# Substitutions in a minibinder against a putative HTH-type transcriptional regulator

Target, a putative helix-turn-helix (HTH) transcriptional regulator from Pseudomonadota: MSESPFRCGMEAVVDLVGGKWKLLILHHLHGATLRFSELRRILGNVSEKMLSQQLKELTIDGLVQRIDFKTVPPHVEYELTTLGLDLASSMKAICDWGNRNMDEIASIKRARTTPFAVEAS

Starting 65-residue binder: SEEEEREIIARLYKELRKAIVEKGASLSLYEFVHKEFKAFLKDPGKFEKVLKIFRELLREVKALP

This is the structural model for those sequences.
Amino acid sequence: MSESPFRCGMEAVVDLVGGKWKLLILHHLHGATLRFSELRRILGNVSEKMLSQQLKELTIDGLVQRIDFKTVPPHVEYELTTLGLDLASSMKAICDWGNRNMDEIASIKRARTTPFAVEAS
Amino acid sequence: SEEEEREIIARLYKELRKAIVEKGASLSLYEFVHKEFKAFLKDPGKFEKVLKIFRELLREVKALP
Repeated sequence: MSESPFRCGMEAVVDLVGGKWKLLILHHLHGATLRFSELRRILGNVSEKMLSQQLKELTIDGLVQRIDFKTVPPHVEYELTTLGLDLASSMKAICDWGNRNMDEIASIKRARTTPFAVEAS
Repeated sequence: SEEEEREIIARLYKELRKAIVEKGASLSLYEFVHKEFKAFLKDPGKFEKVLKIFRELLREVKALP
């Protein structure tokens, strides 16, 4: 059997989808098949170059697939593979935790941007 | 026409995949629908068969509790 490059499942997941954009892409493709422009609009401040690169990586890694509907004019969209869906569905618990703790997380983020402001006043 | 048939099946494909996810239906059904759609794109002569299958599956998935 091949020796695993990972010591645990969490290490494997971080290697596969670590970073902001990949998790958000998987989230928004959960239950949706979307054009590049639709996904970029939903994500907001991602550049075309960055989104293109992220989608390429997710596709190479077998989490996203590109669907050519073979229409005229050309119509291409992106969607989750079965593996991508399984991962995105598994992330629901983490998303639910984030939703339940959104105010606390916002407070933590705010504290990082003004760590000494309160002390100075 | 073949173009119209592709558009019909494509819309139904997307609706069905969305319903599978929303209802928490099986990953094997999710993959089956994808494989049937890819096969249809390669051989559009099976329009009536695929249409019937996808419509019935959509009804069944939407009926899940």

The site comprises target strand residues (Gln65, Ile67, Glu77, Glu79, Leu80), neighboring loops (His30, Gly31, Thr33, Phe69 to Val72) and a helix (Thr82, Leu85, Asp86). The binder faces it with helices 1 and 2.

All structures and binding effects here are computed rather than measured, and may be mistaken. Every substitution is in the binder, and each variant is made from and compared with the template, the best design so far.

## 1. p.Lys14His + p.Phe37Trp

This pair is predicted to destabilize the complex greatly, and the variant cannot be placed reliably. In the template, Lys14 (helix 1) forms a salt bridge with target Glu77 and lies against Thr33 and Phe69, while Phe37 (helix 2) also meets target Phe69. A shorter, mostly neutral histidine probably cannot keep the bridge, and tryptophan may crowd the interface, but their effects are not separated.

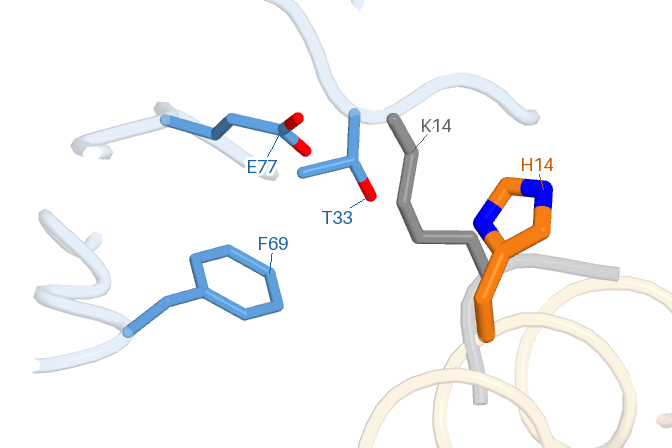
Close-up of p.Lys14His with target Thr33, Phe69 and Glu77, showing the old side chain in gray, the new in orange and target residues in blue. Each close-up shows one of several predicted models, with close polar atoms joined by dashes; some don't hold up in repeat predictions, and the text doesn't count them.

## 2. p.Leu27Val + p.His34Asp

The variant scores far below the template. Leu27 (helix 2) covers target Thr82, Leu85 and Asp86, whereas the shorter valine reaches only Thr82. Asp34, on the same helix, keeps the histidine's hydrogen bond to target Gln65 but brings negative charge near Glu79. The binder moves, losing Val21's contact with target Leu85 and Glu31's hydrogen bond to target Thr82. Both poorer packing and repulsion may contribute.

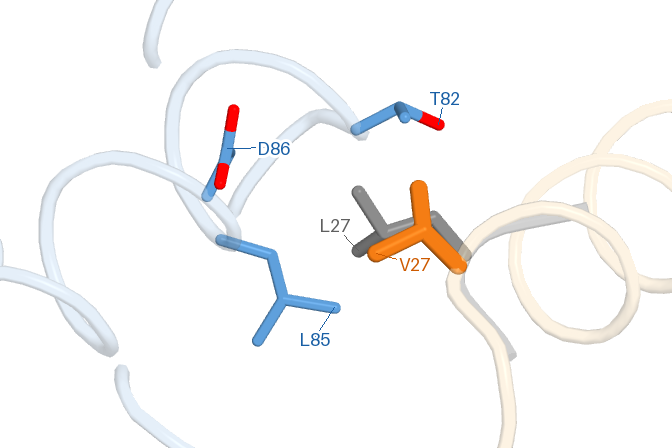
p.Leu27Val with target Thr82, Leu85 and Asp86.

## 3. p.Leu29Ile + p.Glu31Asp

Together these helix 2 substitutions score far below the template, with no dependable binding mode. Leu29 has no persistent target contact, while Glu31 hydrogen-bonds to target Thr82. Aspartate may be too short for that bond, or the β-branched isoleucine may disturb the helix.

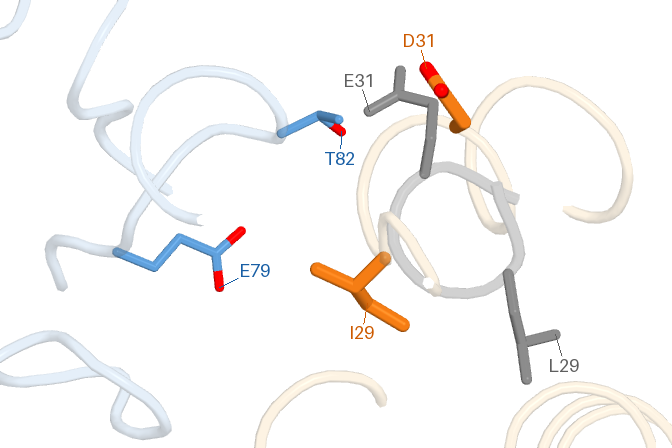
p.Leu29Ile + p.Glu31Asp overlaid on the template's pose, with target Glu79 and Thr82.

## 4. p.Phe32Glu + p.Lys38Met

This combination is predicted to stabilize the complex and becomes the template. Both positions lie in helix 2, and neither original residue engages the target consistently. Glu32 does not either, while Met38 grazes target Ile67. That marginal nonpolar contact may help, but it hardly explains the gain.

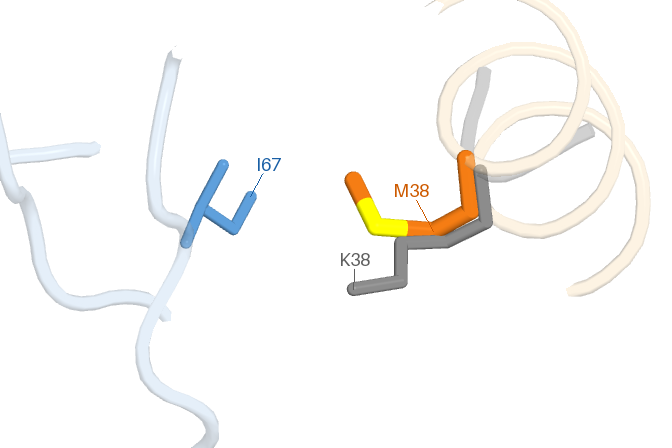
p.Lys38Met with target Ile67.

## 5. p.Lys42Tyr

Tyrosine at this helix 2 position scores below the template. Lys42 only brushes target Lys70, and the aromatic ring rests against it more fully. The contacts do not explain the decline, but they show that added packing need not improve a prediction.

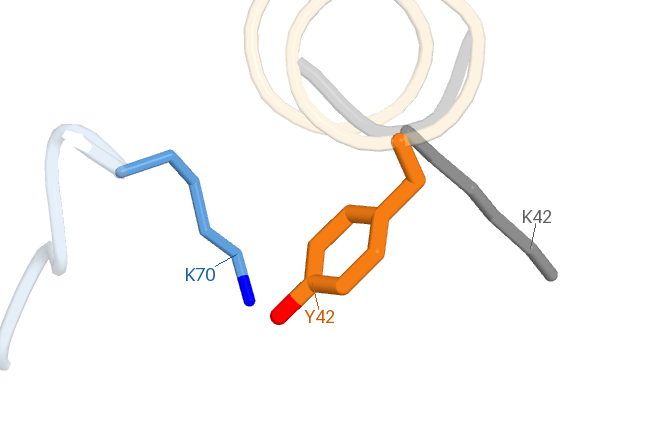
p.Lys42Tyr with target Lys70.

## 6. p.His34Thr

The substitution is predicted to destabilize the complex. His34 lies against target Gln65 and hydrogen-bonds to it, whereas threonine only skims Gln65 and Glu79. Binder Arg17 gains packing with target Glu79, but Glu31 loses its hydrogen bond to target Thr82. Threonine is probably too small to fill the ring's place.

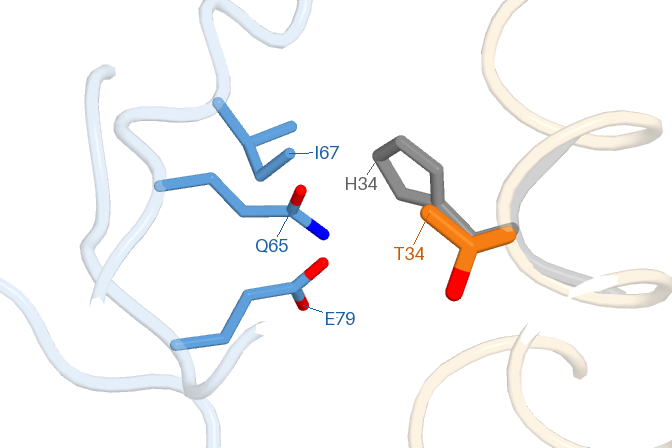
p.His34Thr with target Gln65, Ile67 and Glu79.

## 7. p.Arg17Gln + p.Lys42Asn

The pair scores far below the template, and its placement is uncertain. Arg17 (helix 1) forms a salt bridge with target Glu79 and a hydrogen bond to the Leu80 backbone. Glutamine lacks its charge and reach. This seems a likelier cause than replacing the peripheral Lys42, though neither substitution is tested alone.

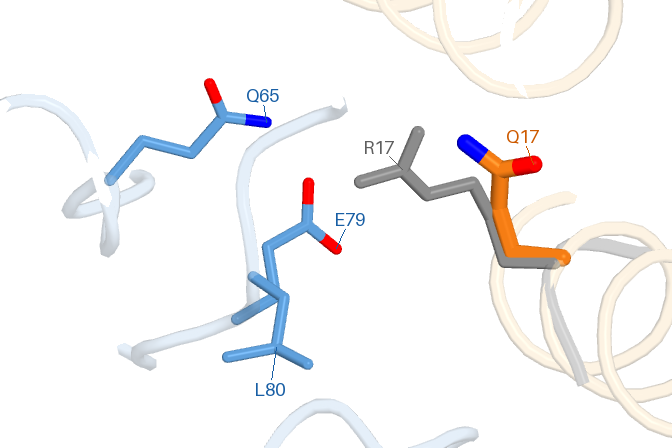
p.Arg17Gln overlaid on the template's pose, with target Gln65, Glu79 and Leu80.

## 8. p.His34Arg + p.Lys46Ile

Predicted destabilization follows these substitutions. Arg34 still lies against target Gln65 but lacks the histidine's hydrogen bond. Loop position 46 has no lasting target contact with either residue, and binder Leu41 newly meets target Phe69. A flexible arginine may fit less well than a ring, although the loop change could also matter.

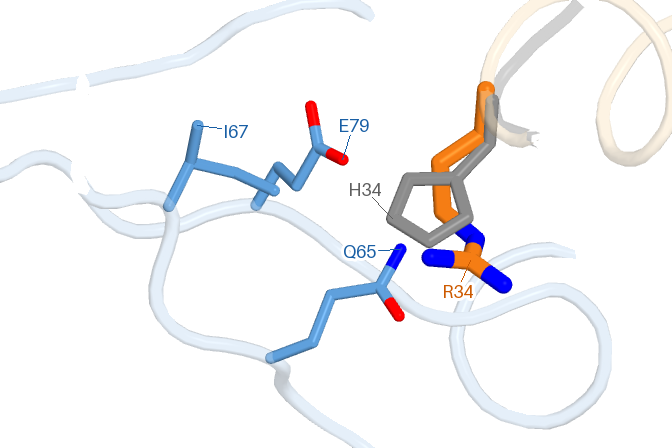
p.His34Arg with target Gln65, Ile67 and Glu79.

## 9. p.Leu27Asn + p.His34Lys

This variant falls far below the template in score. Lys34 preserves both the packing and the hydrogen bond with target Gln65. Asn27 keeps target Thr82 but gives up Leu85 and Asp86, as valine does. The lost contacts point toward position 27, without clearing the lysine.

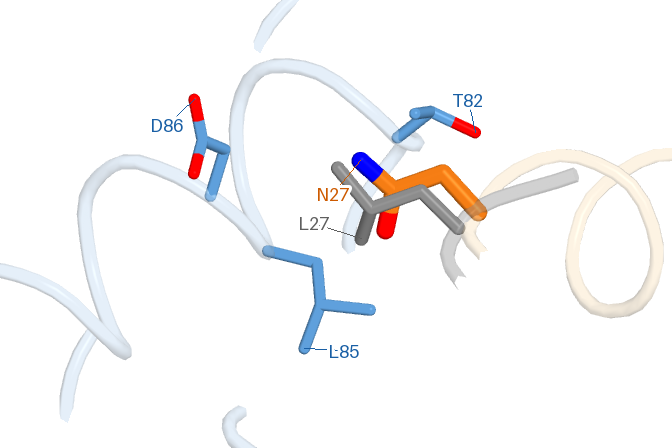
p.Leu27Asn with target Thr82, Leu85 and Asp86.

## 10. p.Lys14Asn + p.Leu27Thr

A large destabilization is predicted, and no reliable arrangement emerges. Asn14 cannot form the lysine's salt bridge with target Glu77, and Thr27 offers less nonpolar surface than leucine to target Thr82, Leu85 and Asp86. Either could be responsible.

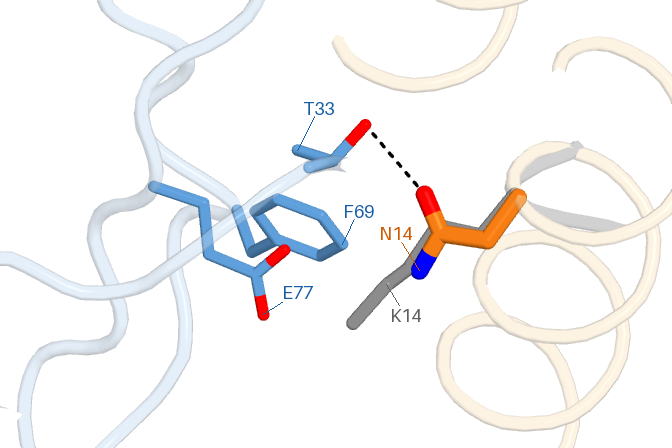
p.Lys14Asn with target Thr33, Phe69 and Glu77.

## 11. p.Glu48Pro

The variant scores about level with the template, which is retained. Neither residue at this helix 3 position engages the target. Proline often disrupts helices, but may be tolerated here because it sits near the start of one.

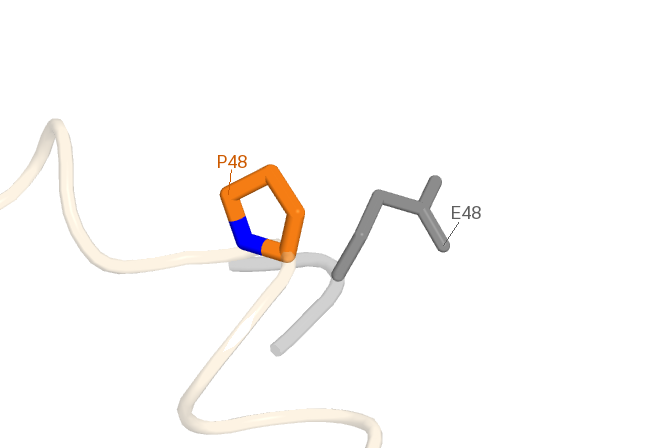
p.Glu48Pro, with no target residue close enough to draw.

## 12. p.Lys42His

Predicted stability is essentially unchanged, so the template stays. Histidine, like lysine, makes only glancing contact with target Lys70. A full positive charge therefore seems unnecessary here.

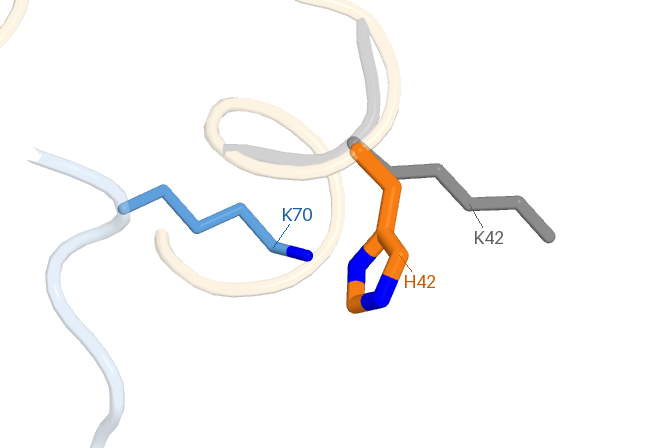
p.Lys42His with target Lys70.

## 13. p.His34Tyr + p.Ile53Arg

The pair scores above the template and replaces it. Tyr34 lies against target Gln65 without the histidine's hydrogen bond, and in later models also meets Ile67. Position 53 (helix 3) makes no sustained target contact before or after. A broad ring may suit this strand surface, but an indirect benefit from Arg53 cannot be excluded.

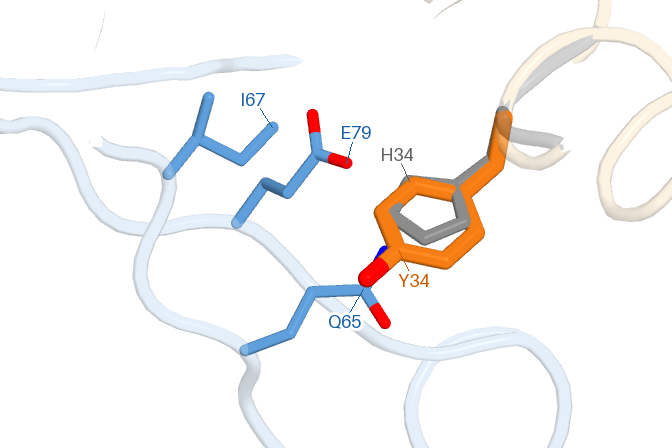
p.His34Tyr with target Gln65, Ile67 and Glu79.

## 14. p.Leu27Glu

On its own, this substitution is predicted to destabilize the complex severely. The leucine's contacts with target Thr82, Leu85 and Asp86 all disappear, and the binder repositions. Its Lys14 regains a contact with target Phe69 that had lapsed, while Tyr13 loses one with target Ile67. A carboxylate is probably ill suited beside nonpolar Leu85 and acidic Asp86.

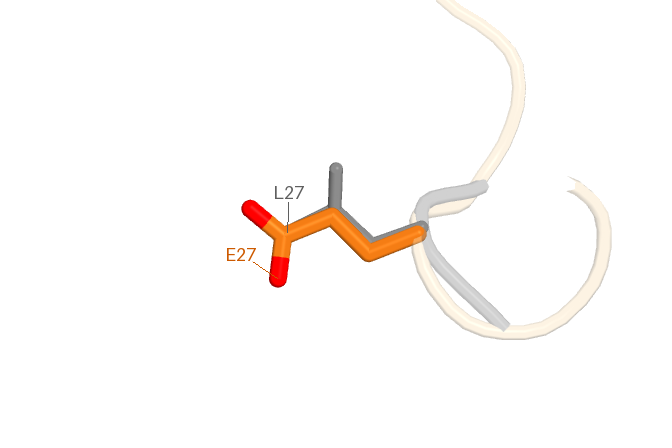
p.Leu27Glu, with the template overlaid on the variant's pose and no target residue close enough to draw.

## 15. p.Arg17Phe + p.Val21Leu

These helix 1 substitutions score far below the template, leaving the binder's position unresolved. Phenylalanine cannot reproduce the arginine's polar bonds to target Glu79 and Leu80. Val21 nestles against target His30, Gly31 and Leu85, where leucine may be too large. Their individual costs are unknown.

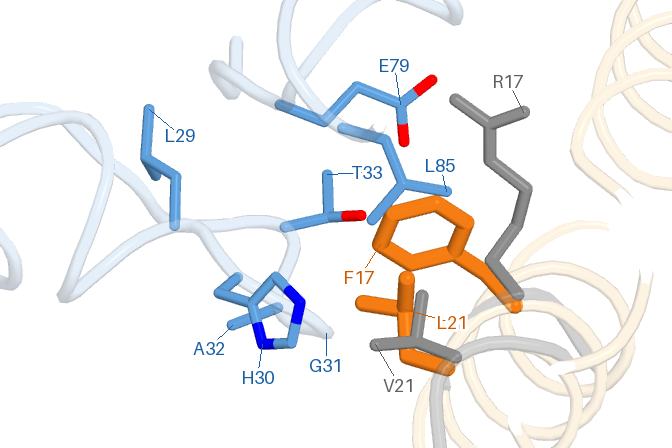
p.Arg17Phe + p.Val21Leu overlaid on the template's pose, with target Leu29 to Thr33, Glu79 and Leu85.

## 16. p.Glu3Asn

Asparagine here is predicted to stabilize the complex, and the variant becomes the template. Glu3 (helix 1) hydrogen-bonds to the target Val72 backbone in the starting design, but has no consistent contact in the outgoing template. Asn3 restores that bond and sits against target Thr71 and Val72. Binder Lys14 also gains packing with target Phe69 and Glu77, and Leu41 with Phe69. The short, neutral amide may seat the helix better against this loop.

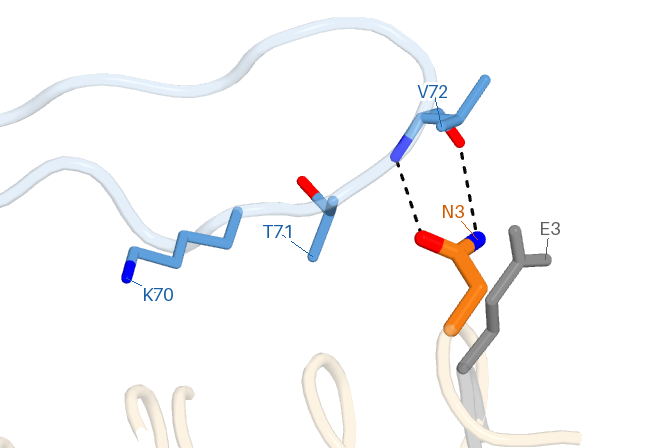
p.Glu3Asn with target Lys70, Thr71 and Val72.

## 17. p.Lys14Tyr + p.Tyr34Met

The variant scores far below the template and lacks a trustworthy docked position. Tyr14 puts a bulky, neutral ring where lysine fits among target Thr33, Phe69 and Glu77 and pairs with the glutamate's charge. Met34 removes the ring lying on target Gln65 and Ile67. Both changes could weaken the modelled interface.

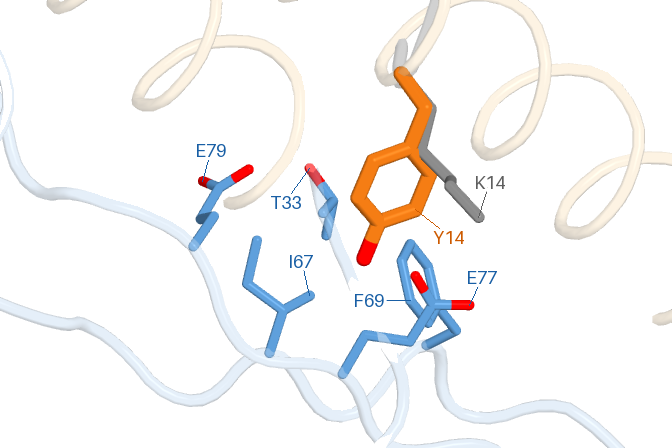
p.Lys14Tyr overlaid on the template's pose, with target Thr33, Ile67, Phe69, Glu77 and Glu79.

## 18. p.Lys14Tyr + p.Tyr34Leu

This pair is predicted to destabilize the complex sharply, again without a well-defined placement. Leucine, like methionine, cannot present a flat ring to target Gln65 and Ile67. The shared Tyr14, which forfeits the salt bridge to target Glu77, is a plausible cause, but both variants also lose Tyr34.

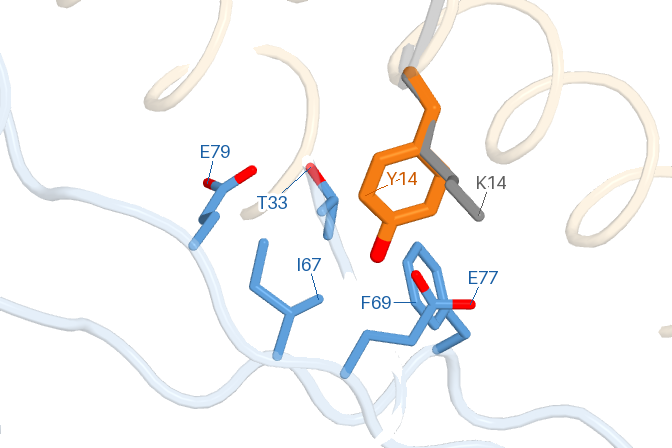
p.Lys14Tyr overlaid on the template's pose, with target Thr33, Ile67, Phe69, Glu77 and Glu79.

## Final design and what the target favors

The best design is variant 16, carrying p.Glu3Asn + p.Phe32Glu + p.His34Tyr + p.Lys38Met + p.Ile53Arg. It scores far above the starting design, and its interface is predicted with confidence.

Final sequence: SENEEREIIARLYKELRKAIVEKGASLSLYEEVYKEFMAFLKDPGKFEKVLKRFRELLREVKALP

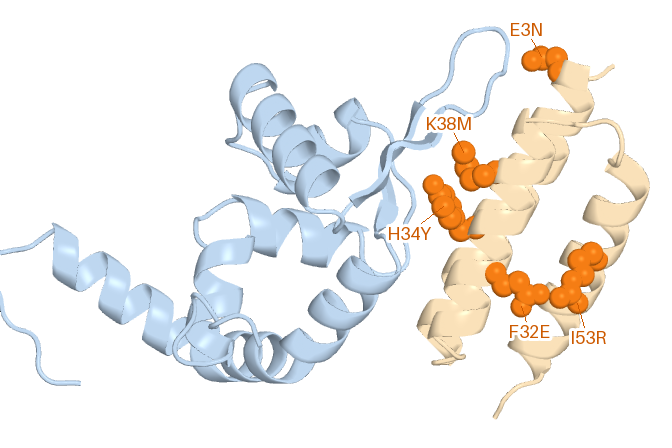
The final complex, with the target in pale blue, the binder in pale orange and side chains that differ from the start as orange spheres.

On helix 1, the predictions favor long, positive side chains at binder positions 14 and 17, opposite target Glu77 and Glu79, although these are only ever replaced alongside another residue. They also favor asparagine over glutamate at position 3, against the target's Thr71–Val72 loop.

On helix 2, they favor nonpolar leucine at 27, over target Thr82, Leu85 and Asp86. An aromatic ring appears to suit position 34, beside target Gln65, even without a hydrogen bond.

The modelled interface also uses binder residues that are untested or never varied alone. Ala10, Phe37 and Leu41 surround target Phe69, and Val21 sits by target His30, Gly31 and Leu85. Arg6, Tyr13, Tyr30 and Glu31 hydrogen-bond to the target's Lys70 backbone, Glu79, Leu80 backbone and Thr82, respectively.

The predictions argue most directly against glutamate at 27, threonine at 34 and tyrosine at 42. Paired substitutions further caution against shortening residue 27, placing an acid near target Glu79, or removing the positive charge at 14 or 17.